Biochemist: This site on the actinomycete protein Lsr2 mixes greasy side chains with acidic and basic ones. How does a nanobody cover the former without stranding the charges away from water?

The target is: MARVTAPVSDFTGKVAGTDFVDGVGQTDNPASLAYFFRQGYTVDVEAEDLTEKFATWSETKDFKGATKAQLVAFAEQHDPVIDLGEASTKAEILAVIEAALADNGGDGEPEE

The starting nanobody is: QVQLQESGGGLVQAGGSLRLSCAASGNLGSNWVTGWYRQAPGKEREFVAGIDSGGSHEADSVKGRFTISRDNAKNTVYLQMNSLKPEDTAVYYCAALHLLLLVLYWGQGTQVTVSS

This is the structural model for those sequences.
Amino acid sequence: MARVTAPVSDFTGKVAGTDFVDGVGQTDNPASLAYFFRQGYTVDVEAEDLTEKFATWSETKDFKGATKAQLVAFAEQHDPVIDLGEASTKAEILAVIEAALADNGGDGEPEE
Amino acid sequence: QVQLQESGGGLVQAGGSLRLSCAASGNLGSNWVTGWYRQAPGKEREFVAGIDSGGSHEADSVKGRFTISRDNAKNTVYLQMNSLKPEDTAVYYCAALHLLLLVLYWGQGTQVTVSS
């Protein structure tokens, strides 16, 4: 869930499927968040640094506990970029990532 | 992860134009929305413009003078600033939100100074 702050600080009502009270709403819907950000609403999100998680996942090839969003970001930021193609489910995305990492010398375990 | 680097700022006379660029170190695809913000001394950071695959929007204070655009092949977002006024003087920041991760990335900012 992301906290969204309307440009009018005392706004109360519904916009893009999100209820606002005194200028504040919450949503995790990607289409709503894109709309709010594009329209100048403040989207309050926690700072998240995935650098260590990505490094660990690259080394171990163990994505236990990774969310779908984190797997998408891992693929986007990998060098070379892992093209997810038509993969859309977490399982499909993970399969593409695992295949790409296996082709690069089978580093699922550090020694292999 | 994604690093954002603004460029194109500087000193310009009122009525002039500048084009700001925000280059991303990673891929900015359909999971991203990007925008420009600005902060004048002693003021809060304010929205200037935003863009994603669904469209673009410029704040009322700059509408008709500023235009946001994106070049997907270059992973770069632009802000074309025309008819600049002294009130536009600020540090301009590029921002990118990952819509699935819910993580917001900021650039370091570029100074725009509009003299009368």

Structural biologist: We can compare each candidate with the working design, the best so far. All structures and outcomes here are computed predictions, plausible but unverified by measurement.

Biochemist: G50E replaces a CDR2 glycine that grazes target R38. Where does it stand relative to the starting design?

Structural biologist: Far behind in predicted binding, with no reliable pose. There may be no room for glutamate, despite the nearby positive charge.

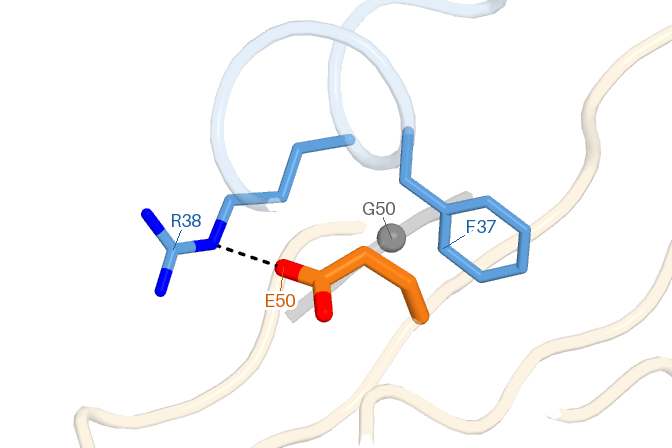
G50E near target F37 and R38, with the old residue gray, the new one orange and target residues blue. Only one of the repeated predictions is pictured each time, with dashes for its possible hydrogen bonds; the text counts only contacts that most of the models share.

Biochemist: Does G35N, at a CDR1 glycine just brushing target F37, damage the interface?

Structural biologist: No, predicted binding holds. Asparagine rests against F37 and hydrogen-bonds to its backbone, but contacts elsewhere come and go, perhaps cancelling the gain. Glycine stays.

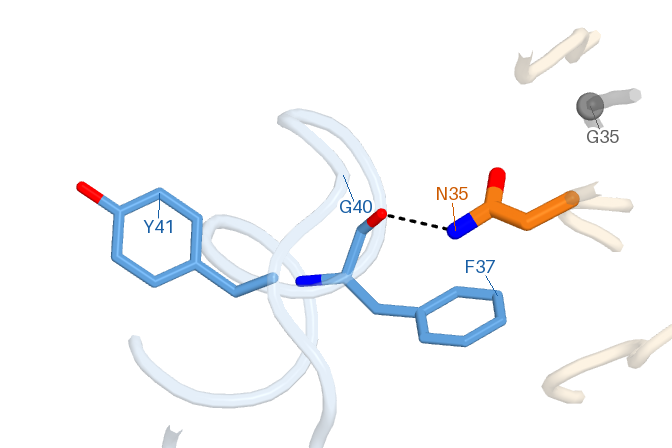
G35N beside target F37, G40 and Y41.

Biochemist: D52 in CDR2 forms a salt bridge with target R38. Is D52R an upgrade?

Structural biologist: No, a predicted downgrade, with uncertain placement. Reversing the charge probably turns attraction into repulsion.

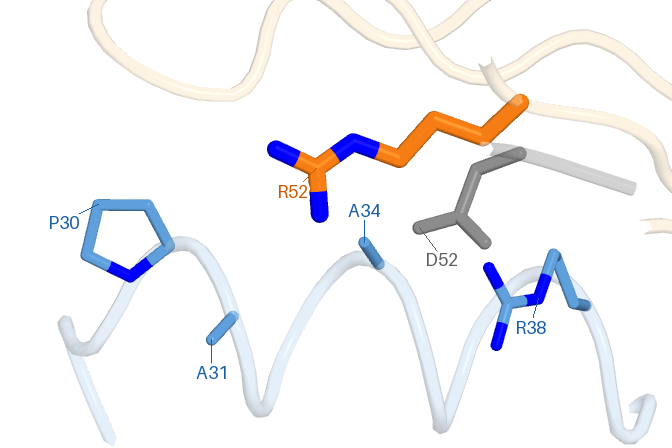
D52R with target A34 and R38.

Biochemist: In CDR3, L99 lies against target P30, L33 and A34, while L102 skims M1, A2, L33, V45 and E46. Where does L99M with L102Y stand?

Structural biologist: Far behind, the prediction says, and without a dependable pose. Either new shape might disrupt the loop's fit.

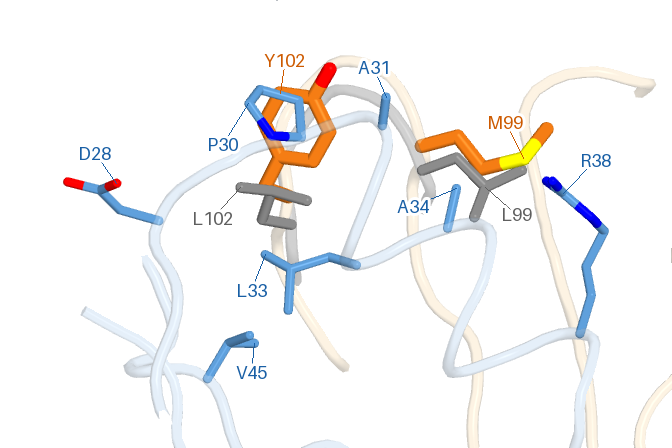
L99M and L102Y among target P30, L33, A34 and V45.

Biochemist: G26 in CDR1 hardly reaches target Q77, and H57 in CDR2 leans on target R38 and Q39. Do G26K and H57N together damage the interface?

Structural biologist: No, binding is expected to benefit, and both enter the working design. Lysine hydrogen-bonds to Q77's backbone, and asparagine to R38's while retaining the packing. Binder Q1 also gains a hydrogen bond to target T51, and L102 a backbone one to target E46. These bonds plausibly help, though neither mutation earns separate credit.

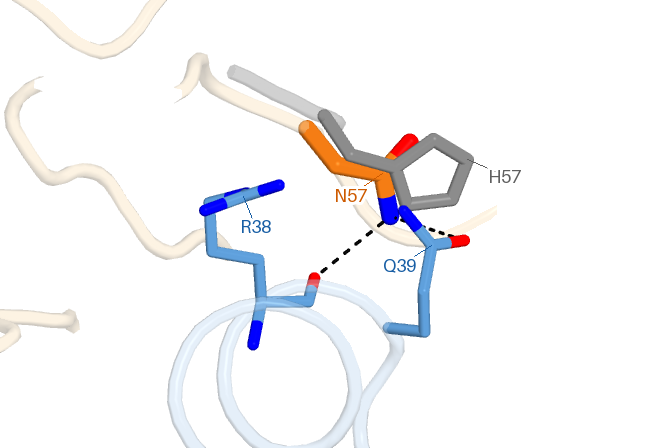
H57N against target R38 and Q39.

Biochemist: V33 in CDR1 sits on target A34 and F37; V103 in CDR3 grazes target E46 and E48. Is V33L with V103I an upgrade?

Structural biologist: No, a steep predicted downgrade, leaving no trustworthy pose. Each adds just one carbon, suggesting a tight fit at one or both positions.

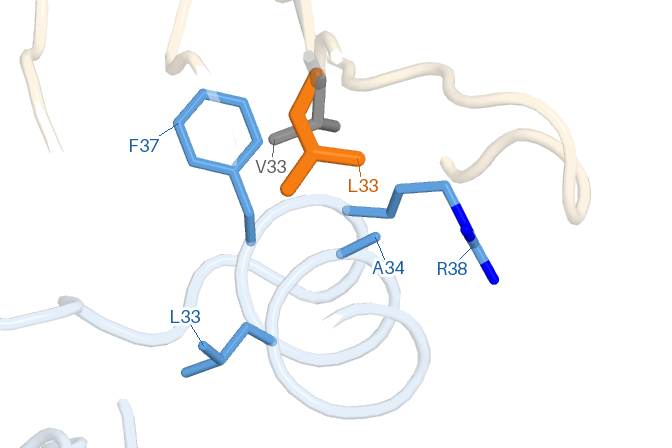
V33L laid onto the earlier design's pose, near target A34 and F37.

Biochemist: Binder L102 now touches target A2 and pairs backbones with E46. Where does L102R stand?

Structural biologist: Ahead in predicted binding, so it is kept. Arginine preserves both contacts, adding a salt bridge to E46 and a hydrogen bond to target M1's backbone. Its long stem and positive tip seem suited to this acidic stretch.

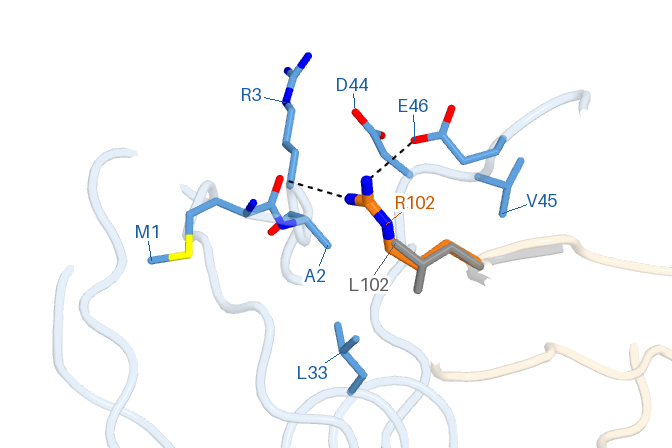
L102R with target M1, A2 and E46.

Biochemist: T34 in CDR1 scarcely meets target F37, while L101 in CDR3 nestles among target L50, A69, Q70 and A73. Does T34S with L101I hurt?

Structural biologist: No, modelled binding is about unchanged, and neither is adopted. Isoleucine reaches the same residues, apparently substituting adequately for leucine.

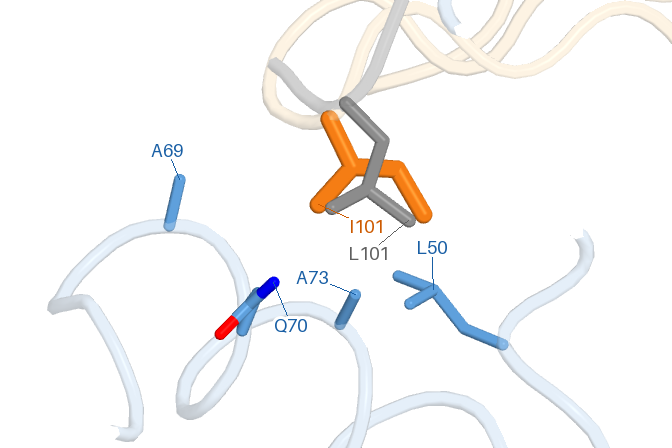
L101I among target L50, A69, Q70 and A73.

Biochemist: Binder K26 now rests against target Q77, and T34 still grazes target F37. Is K26S with T34I an upgrade?

Structural biologist: Yes, a predicted upgrade, and both carry forward. Serine has no steady target contact, and isoleucine only brushes F37. Binder L104 regains F37, while D52 and N57 lose some packing against target R38. The contacts don't clearly explain the gain.

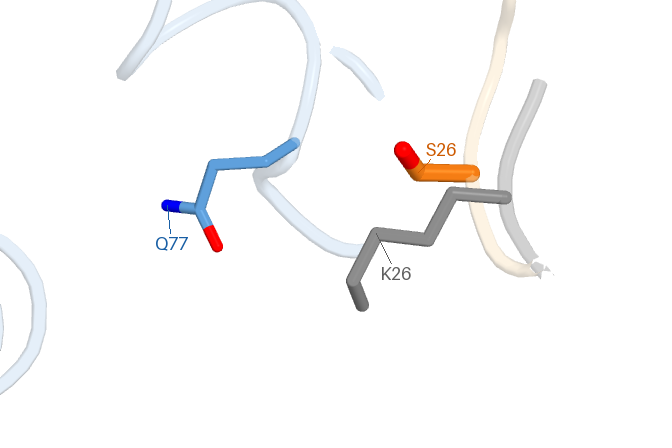
K26S near target Q77.

Biochemist: Binder I34 skims target F37, and N57 bonds to target R38's backbone while touching Q39. Where does I34L with N57Y stand?

Structural biologist: Far behind as modelled, with no convincing pose. Tyrosine may be too bulky to preserve that bond, though I34L could contribute.

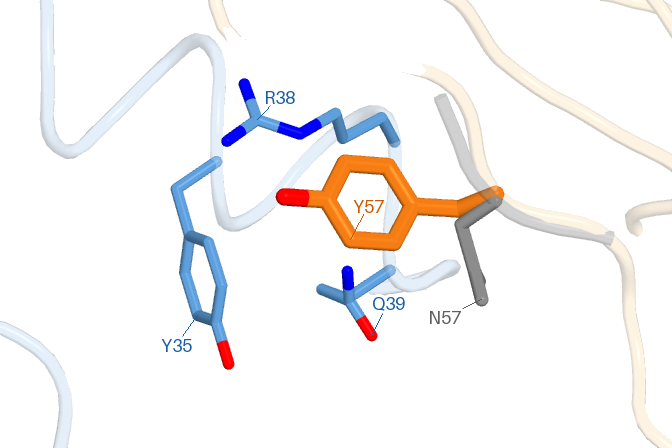
N57Y laid onto the earlier design's pose, near target Y35, R38 and Q39.

Biochemist: Binder V33 covers target A34 and F37, and S56 in CDR2 just reaches target R38. Does V33L with S56Y damage the interface?

Structural biologist: Yes, predicted binding suffers badly, and placement is unclear. Both candidates containing V33L fare poorly, suggesting crowding there, but neither isolates it.

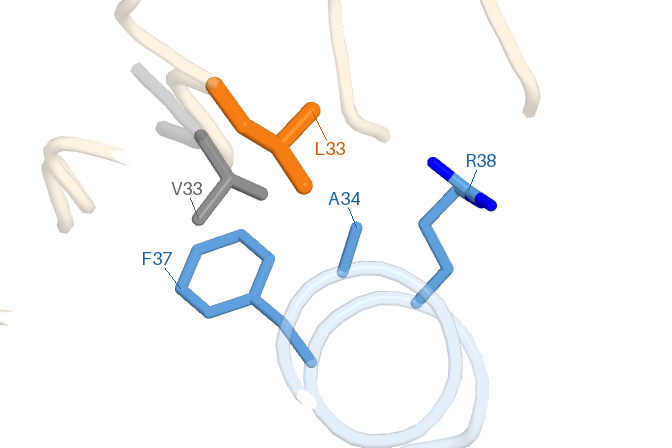
V33L beside target A34, F37 and R38.

Biochemist: Binder L99 contacts target P30, L33 and A34, and L100 spans target P30, A69 and V72. Is L99E with L100I an upgrade?

Structural biologist: No, a large computed downgrade, without a credible pose. Burying glutamate against nonpolar residues is probably costly, although isoleucine's branching may matter too.

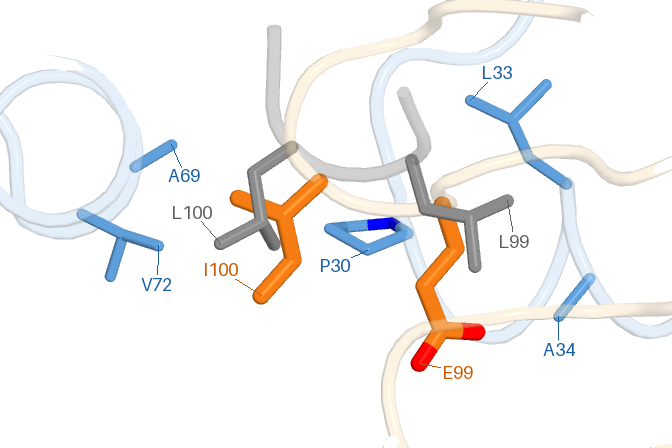
L99E and L100I with target P30, L33, A34, A69 and V72.

Biochemist: Binder V103 now leans on target E46. Where does V103N stand?

Structural biologist: Behind in predicted binding. Asparagine meets target A47 and E48 and bonds to E48's backbone, but binder R102 loses its salt bridge and backbone bond with E46, plus its contact with target A2. The new bond seems a poor trade.

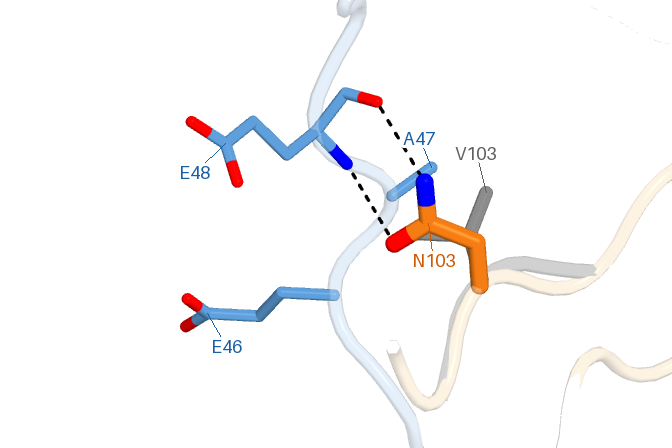
V103N along target E46, A47 and E48.

Biochemist: Does L101Y, at the leucine tucked among target L50, A69, Q70 and A73, damage the interface?

Structural biologist: Yes, binding is expected to suffer greatly. Tyrosine retains only A69, binder L100 loses that residue, and binder N31 loses its hydrogen bond to target E76. The ring probably cannot fit.

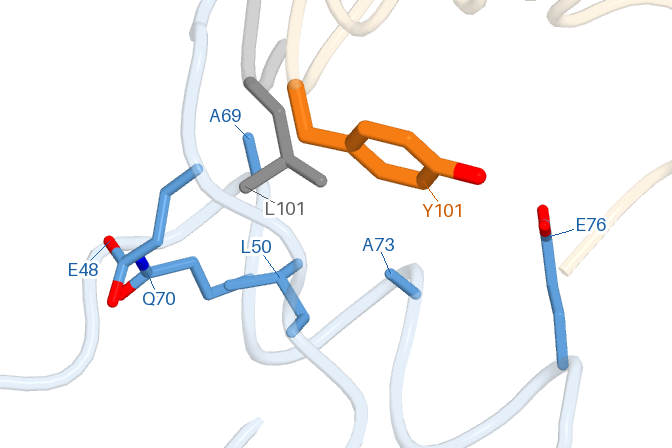
L101Y with target L50, A69, Q70, A73 and E76.

Biochemist: L97 in CDR3 lies on target F37 and V43. Is L97D an upgrade?

Structural biologist: No, a severe predicted downgrade, with no settled pose. Aspartate likely sacrifices hydrophobic contact and puts a charge where nothing compensates it.

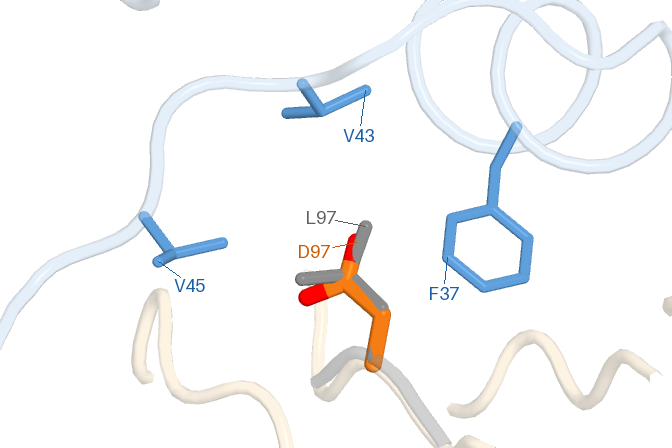
L97D laid onto the earlier design's pose, near target F37, V43 and V45.

Biochemist: Binder G35 grazes target F37, while R102 engages target M1, A2, L33 and E46. Where does G35L with R102V stand?

Structural biologist: Far behind in the prediction, which cannot place it confidently. Valine cannot form the salt bridge, and leucine may crowd F37; their effects aren't separable.

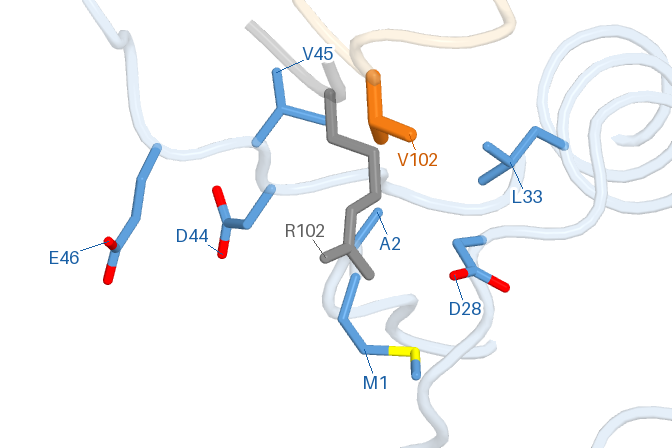
R102V near target M1, A2, L33 and E46.

Biochemist: Does R102L alone, replacing that same E46-bridging arginine, damage the interface?

Structural biologist: Yes, modelled binding suffers, so arginine stays. Leucine keeps the contact with target A2 and the backbone pairing with E46, but loses the salt bridge, the M1 bond and the L33 packing. That again suggests the charged tip matters.

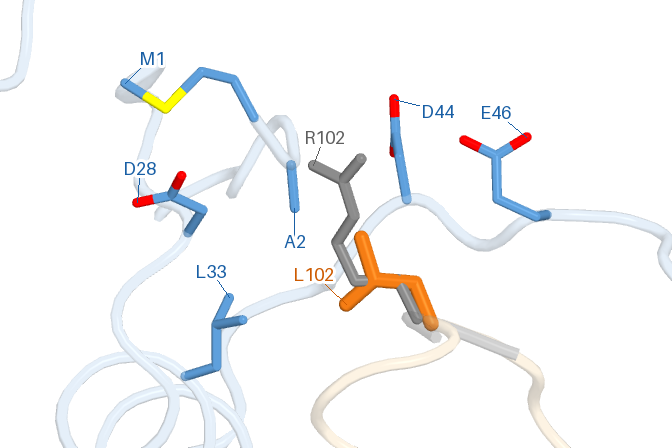
R102L beside target M1, A2, L33 and E46.

Biochemist: Which design comes out best overall?

Structural biologist: The one carrying G26S, T34I, H57N and L102R. It is predicted to bind far better than the start, with moderate confidence in its interface.

Its sequence is: QVQLQESGGGLVQAGGSLRLSCAASSNLGSNWVIGWYRQAPGKEREFVAGIDSGGSNEADSVKGRFTISRDNAKNTVYLQMNSLKPEDTAVYYCAALHLLLRVLYWGQGTQVTVSS

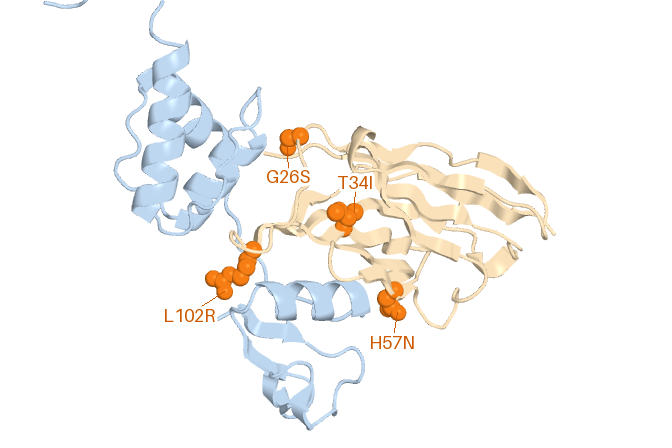
The final complex, with the target pale blue, the binder pale orange and side chains that differ from the start as orange spheres.

Biochemist: So what does this target want from a binder?

Structural biologist: The predictions favor an aliphatic CDR3 core: L97 on target F37 and V43, L99 and L100 around target P30, and leucine or perhaps isoleucine at 101 between target L50 and A73. Binder V33, Y37 and L104 also cover target F37.

Around that core, they favor matched polar partners: D52 and N57 for target R38, R102 for target E46, and N31, W32 and H98 hydrogen-bonding to target E76. Binder S26 and I34 are supported only as a pair.

They disfavor acids at binder positions 50 and 97, arginine at 52, tyrosine at 101, and changes at 103 that unseat R102. On weaker evidence from paired mutations, they also discourage charge at 99 and extra bulk at 33 or 57.